# Nanobody variants against a bacterial YdhG-like protein

A tyrosine on a strand of the target, a bacterial YdhG-like domain-containing protein, met the nanobody's framework, CDR2 and CDR3 at once. All structures and outcomes here were computed, not measured.

Target sequence: MAKNKTTETTDSVTDFINAVEDQAKRNDAFELLKIMQEETGFEPKMWGPAIIGFGSYDYKYDSGHEGSAPLAAFSPRKAAISLYCYTPENREELLLKLGKHKSGKGCIYIKKLADIDLEILKKIISLSVENLNKLYPKNKT

Starting nanobody: QLQLVESGGGLVQAGGSMRLSCAASRNTEDILVGWHRQAPGKQRELVAKIFLGPTYYADSVKGRFTISRDNTKNTVYLQMNSLKVEDTAVYYCAAGEGFVNFDYWGQGTQVTVSS

This is the structural model for those sequences.
Amino acid sequence: MAKNKTTETTDSVTDFINAVEDQAKRNDAFELLKIMQEETGFEPKMWGPAIIGFGSYDYKYDSGHEGSAPLAAFSPRKAAISLYCYTPENREELLLKLGKHKSGKGCIYIKKLADIDLEILKKIISLSVENLNKLYPKNKT
Amino acid sequence: QLQLVESGGGLVQAGGSMRLSCAASRNTEDILVGWHRQAPGKQRELVAKIFLGPTYYADSVKGRFTISRDNTKNTVYLQMNSLKVEDTAVYYCAAGEGFVNFDYWGQGTQVTVSS
Repeated sequence: MAKNKTTETTDSVTDFINAVEDQAKRNDAFELLKIMQEETGFEPKMWGPAIIGFGSYDYKYDSGHEGSAPLAAFSPRKAAISLYCYTPENREELLLKLGKHKSGKGCIYIKKLADIDLEILKKIISLSVENLNKLYPKNKT
Repeated sequence: QLQLVESGGGLVQAGGSMRLSCAASRNTEDILVGWHRQAPGKQRELVAKIFLGPTYYADSVKGRFTISRDNTKNTVYLQMNSLKVEDTAVYYCAAGEGFVNFDYWGQGTQVTVSS
């Protein structure tokens, strides 16, 4: 029976993290799971086969396409842990303080949690939730 | 940087099929990829996208178009079936490193559907 992303359970997330072959990355993923759950107040859910997301917002392209995305998320991948957090106004300042990372326009790549300042990470996570809720409020229109 | 190069466009008769390919300069497994199109005189519109599994299709192409990728070849595909004259457009491969925005664009490939 097919399930949509919003109905997946914590067990699904645990099974995904346990399948990560590298033990250090697996341990970091479990720690990041706790950090994001605590900072966002949301239960973790799988978004597709590889992304662990917290909360959701609805977006609409100018073309009329609508969709949903998590307020904060991460994905432990072979080469890195990808962090998906939205902090456009504070991005440069936060990244200068974060520690060792590589960044794209929509995500941050880290090798391990020990390479970064966890207090800065927590601020990035909480700002992502705040910014996206302001930009995409869930109240009825 | 990520470079995207489209191929596979051309002239096709209405009702026909065509597959577009998008060669990426690196692996796209972990990023948002999609196809947009722009018909003459119209704004560019999202046609299909995929991010780590889940897919989206515009209503106008749902059931006729399929997005897919081959991560071993760093290639994204758009299979277009049951083509209509209104599918005539320049098709762009695009990618983004978040869930929503597309930051990297190919130069486009022309698809012309004749009646």

Numbering is sequential along each chain and follows no antibody scheme. That tyrosine, target Y61, formed an aromatic patch with Y57, Y59 and H65. The target also offered nonpolar surface at I51, P70 and Y84, and positive charge at R77. Each mutant carried swaps in the nanobody and was built on, and compared with, the running best.

## 1. L52G, P54S and V100F

In CDR2, L52 rested on target I51 and P54 on G48 and P49, while V100 in CDR3 met Y57, Y59 and Y61. The mutant ranked lower. F100 additionally reached target Y136, but G52 only grazed the surface and S54 lost steady contact. The CDR2 losses may have outweighed any gain.

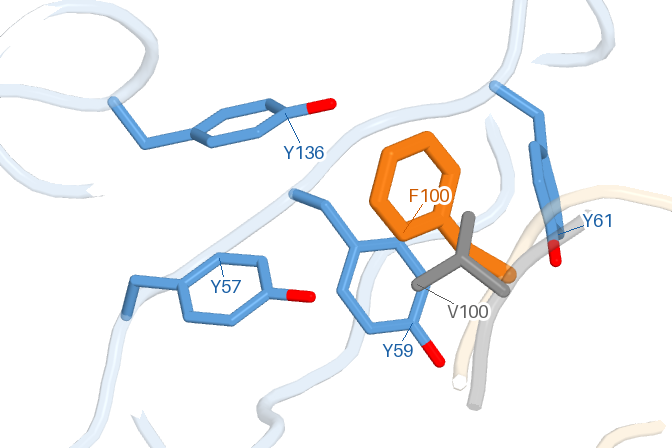
V100F, with the old side chain gray, the new one orange, and target Y57, Y59, Y61 and Y136 blue. Dashes in these pictures mark polar contacts in a single prediction; the text goes by what most predictions agree on, which may be fewer bonds.

## 2. F99L

F99 in CDR3 lay against target I51, A69, P70, A73 and Y84. Predicted binding was far stronger with leucine, and the swap was kept. L99 retained only P70 and Y84, while nanobody E97 gained target C107. A smaller nonpolar side chain may have let the loop settle more comfortably.

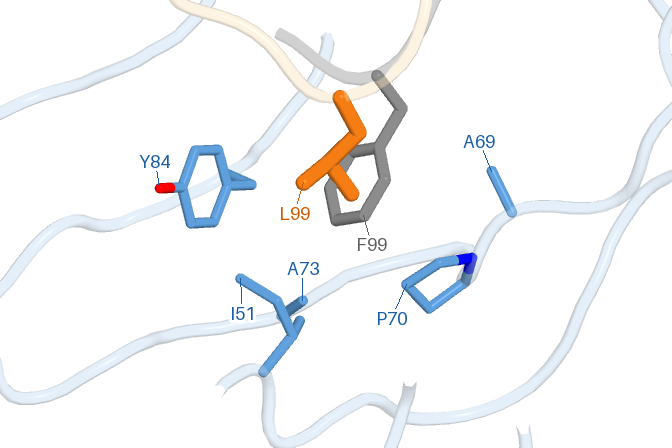
F99L among target I51, A69, P70, A73 and Y84.

## 3. Y56N, F102Y and D103R

Y56 in CDR2 hydrogen-bonded to target H65, while F102 and D103 in CDR3 touched Y61 and K105, respectively. This mutant scored far below the running best and could not be placed reliably. Arginine near target K105 might cause repulsion, but no swap was isolated.

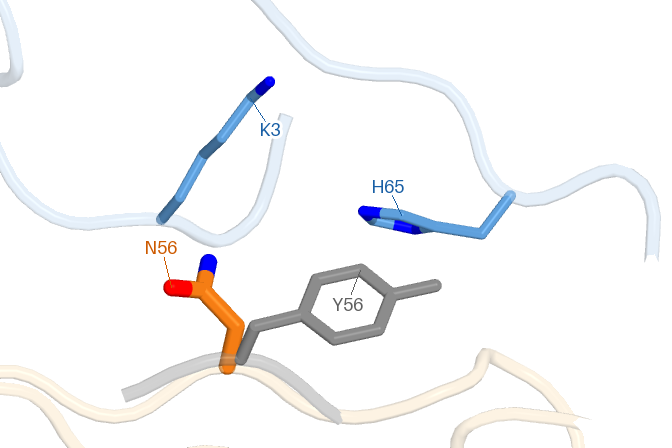
Y56N laid onto the earlier pose, near target K3 and H65.

## 4. I31W

I31 in CDR1 only brushed target Y109. The ranking was essentially unchanged, and isoleucine stayed. W31 found no steady contact, suggesting that its extra bulk went unused.

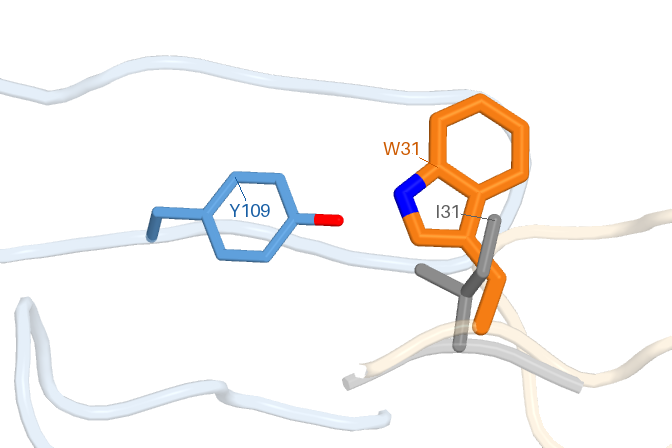
I31W near target Y109.

## 5. E97I and L99S

In CDR3, E97 touched target G104 and C107 and hydrogen-bonded to Y109, while L99 met P70 and Y84. The predicted effect was strongly negative, and the complex had no dependable arrangement. Isoleucine cannot supply that hydrogen bond, and serine offers little nonpolar surface, so either could have contributed.

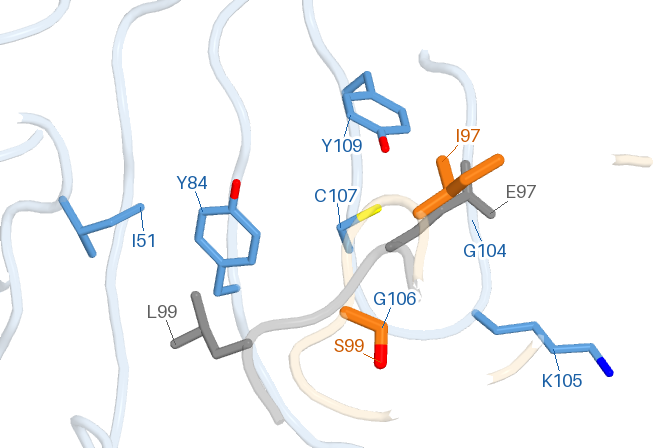
E97I and L99S laid onto the earlier pose, near target Y84, G104, C107 and Y109.

## 6. G98L

G98 in CDR3 lightly touched target Y84 and G106. Leucine was predicted to destabilize the complex greatly. It pressed against target Y86 and G106 as the nanobody shifted, and CDR2 lost interactions with Y84, P49 and H65. The original pose probably left little room for a side chain.

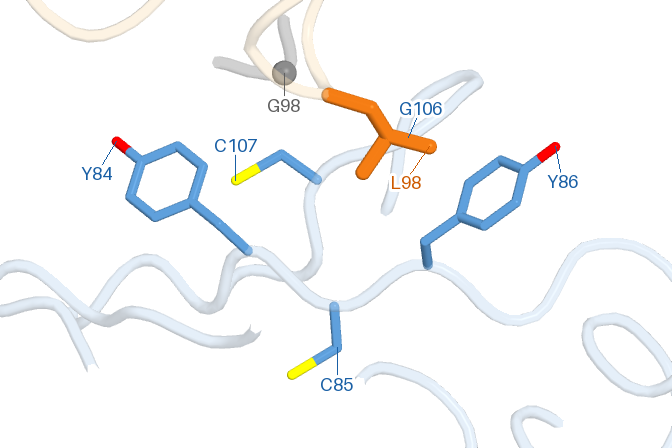
G98L beside target Y84, Y86 and G106.

## 7. L99Y

L99 sat against target P70 and Y84. The tyrosine mutant ranked far lower. Y99 added target A69, but nanobody F102 lost Y61. Together with the phenylalanine comparison, this suggested that aromatic rings fit poorly here despite touching more residues.

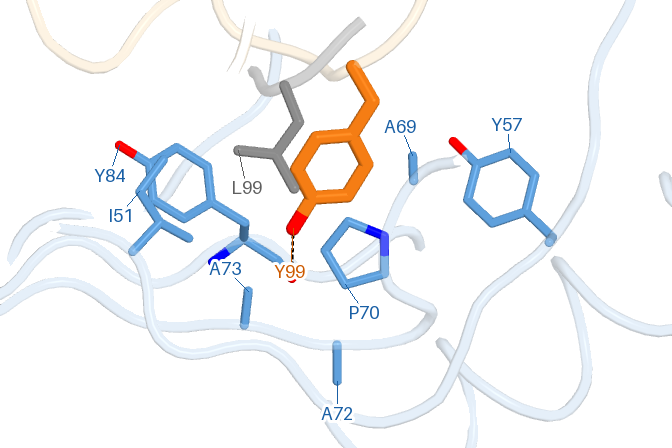
L99Y among target A69, P70 and Y84.

## 8. L52I

L52 in CDR2 leaned on target I51. Predicted binding was weaker after the swap, although I52 reached target P49 and A50 as well. The contacts did not explain the decline.

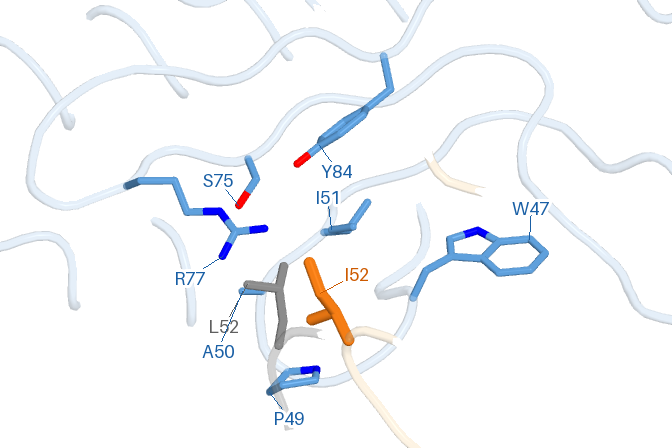
L52I beside target P49, A50 and I51.

## 9. F51L, P54S and Y56D

Within CDR2, F51 touched target I51 and Y84, P54 touched P49, and Y56 lay against H65 and hydrogen-bonded to it. The mutant scored above the running best and replaced it. L51 kept target I51, S54 skimmed G48 and P49, and D56 preserved the hydrogen bond. Nanobody E97 gained backbone hydrogen bonds with target G106 and C107. Smaller CDR2 residues may have helped CDR3 seat itself, though no single swap could be credited.

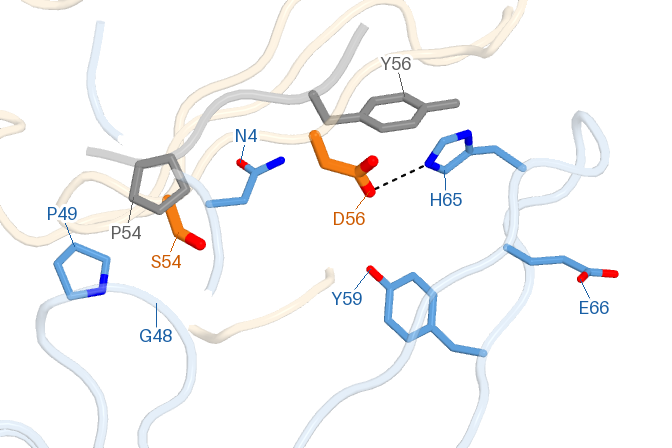
Y56D and P54S near target G48, P49 and H65.

## 10. I31F and N101P

I31 grazed target Y109, and N101 in CDR3 had no steady partner. The pair ranked far lower. Neither new residue held a contact, the pose moved, and nanobody E97 lost its backbone bond with target G106. Since position 31 had tolerated tryptophan, distortion of CDR3 by proline seemed the likelier cause.

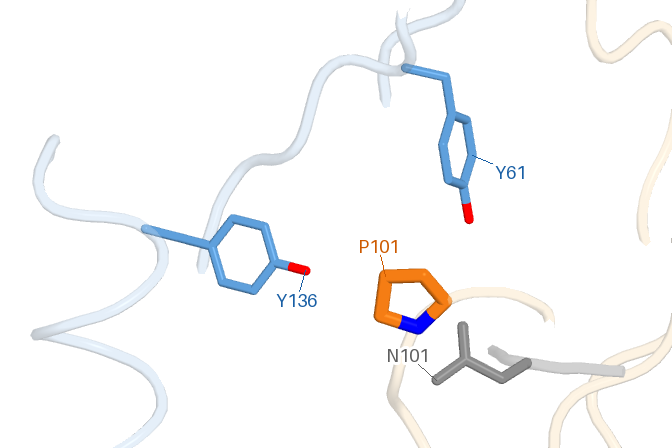
N101P near target Y61 and Y136.

## 11. V100T

V100 nestled against target Y59 and Y61, with a backbone hydrogen bond to Y61. The predicted effect was about neutral, and valine was retained. T100 kept that bond and the Y59 contact, although positions 100 and 102 lost their packing against Y61. Threonine's similar shape probably sufficed.

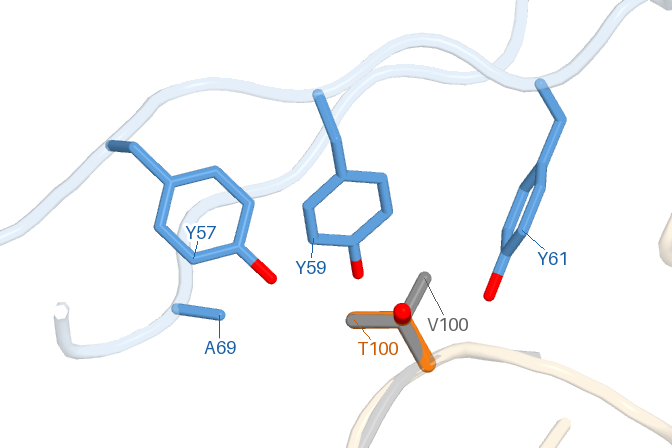
V100T among target Y57, Y59, Y61 and A69.

## 12. T28V and S54P

T28 in CDR1 had no lasting contact, and S54 barely reached target G48 and P49. The swaps were predicted to stabilize the complex, and both were carried forward. V28 remained unengaged, whereas the restored P54 met target K5, T6 and P49. Nanobody T55 formed a backbone hydrogen bond with K5, and D56 settled against K5 and H65. Proline may have stiffened CDR2 favorably, though it was not tested alone.

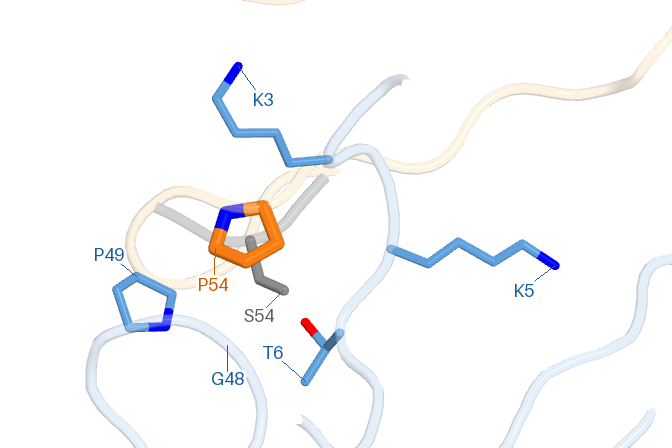
S54P beside target K5, T6 and P49.

## 13. L52G and D56Y

L52 now touched target A50, I51 and R77, while D56 made a salt bridge with K5 and a hydrogen bond to H65. Predicted binding became far weaker. G52 merely brushed target P49, and Y56 kept H65 but traded K5 for N4. Lost nonpolar contact and lost charge pairing were both plausible causes.

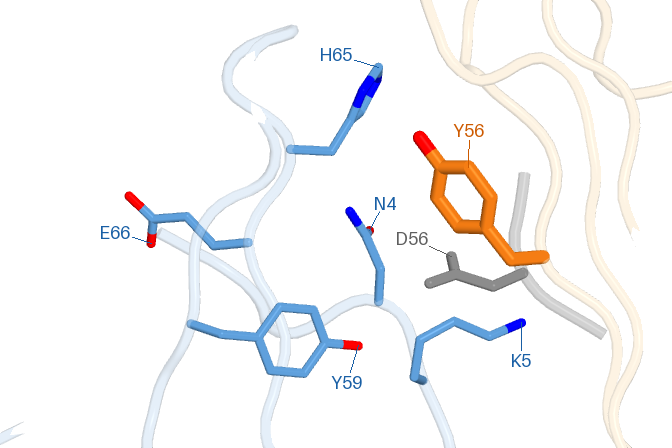
D56Y near target N4, K5 and H65.

## 14. K49V

K49 in CDR2 hydrogen-bonded to target Y59 and Y61. The valine mutant scored far below the running best. V49 made no steady contact, and nanobody P54 and T55 lost their hold on target K5. Lysine's reach and terminal amino group probably anchored this region to the tyrosines.

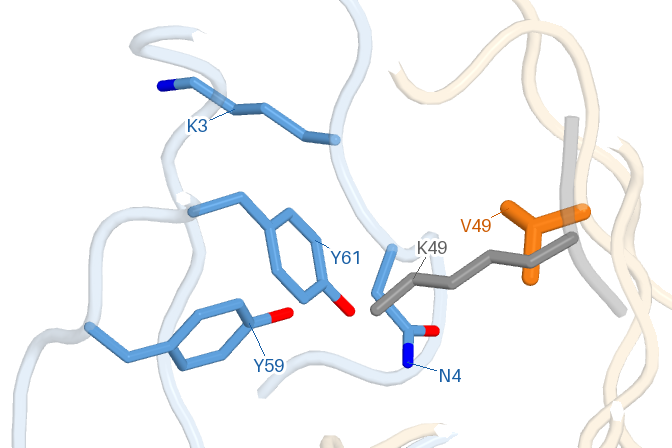
K49V near target Y59 and Y61.

## 15. D30S, T55S and L99W

D30 in CDR1 formed a salt bridge with target R77, T55 paired with the K5 backbone, and L99 touched P70 and Y84. The predicted effect was sharply negative, and no reliable pose emerged. Tryptophan's bulk was a likely burden, given the other aromatics at 99, but removing the D30 charge may also have mattered.

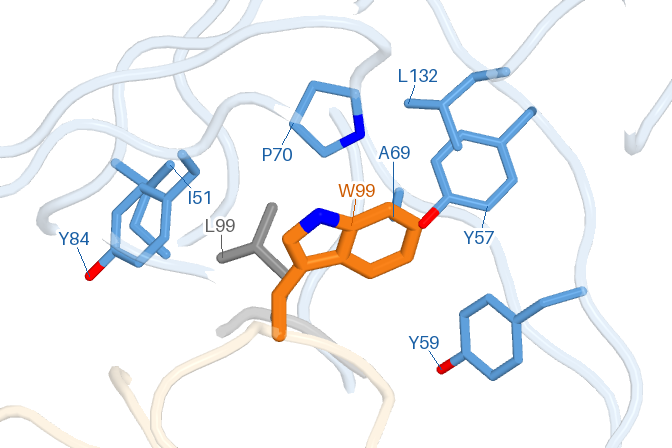
L99W laid onto the earlier pose, among target I51, P70 and Y84.

## 16. I31P

I31 made only glancing contact with target Y109. Proline ranked far lower. P31 reached target Y84, but neighboring nanobody D30 lost its packing and salt bridge with R77. Because tryptophan had been tolerated, backbone restriction was the more likely explanation.

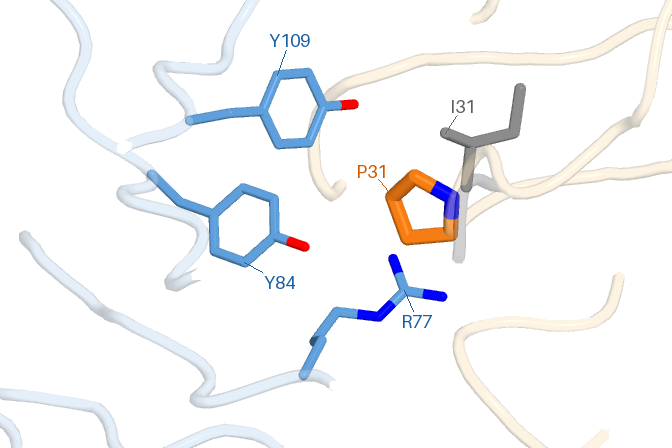
I31P near target R77, Y84 and Y109.

## 17. D56G and A58L

In CDR2, D56 engaged target K5 and H65, while A58 skimmed H65. The pair was predicted to destabilize the complex severely. G56 lost the salt bridge and hydrogen bond, and L58 still hardly touched H65. Losing the carboxylate probably mattered, although the swaps were not separated.

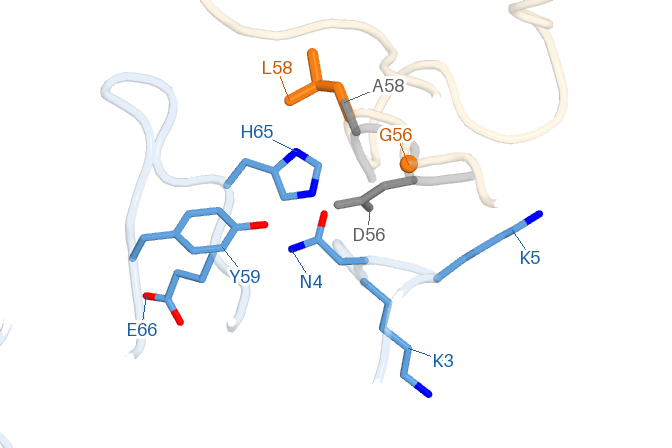
D56G and A58L near target K3, K5 and H65.

## Overall best and what the predictions favored

Mutant 12 was the overall best, ranking far higher than the start with a confidently modelled interface. Its net swaps were T28V, F51L, Y56D and F99L.

Final nanobody: QLQLVESGGGLVQAGGSMRLSCAASRNVEDILVGWHRQAPGKQRELVAKILLGPTDYADSVKGRFTISRDNTKNTVYLQMNSLKVEDTAVYYCAAGEGLVNFDYWGQGTQVTVSS

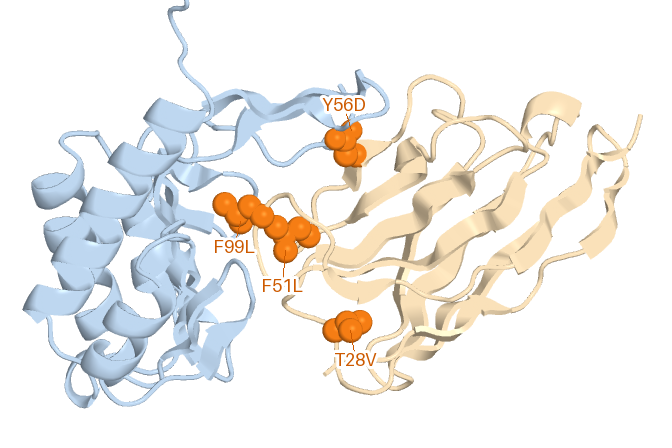
The final complex, with the target pale blue, the nanobody pale orange, and side chains differing from the start as orange spheres.

In CDR3, the predictions favored leucine at 99 against target P70 and Y84, glycine at 98, and valine or threonine at 100 beside Y59. The best design also kept E97 bonded to target G106, C107 and Y109. In CDR2, the predictions favored lysine at 49 to reach target Y59 and Y61, and leucine at 52 against I51. Combined swaps gave less direct support for L51, P54 and aspartates at 30 and 56 facing target R77 and K5.

The predictions disfavored aromatics at 99, bulk at 98, proline at 31 and probably 101, and trimming 52 or 56 to glycine. Overall, they favored moderately sized nonpolar side chains and well-placed polar partners over simply touching more of the target.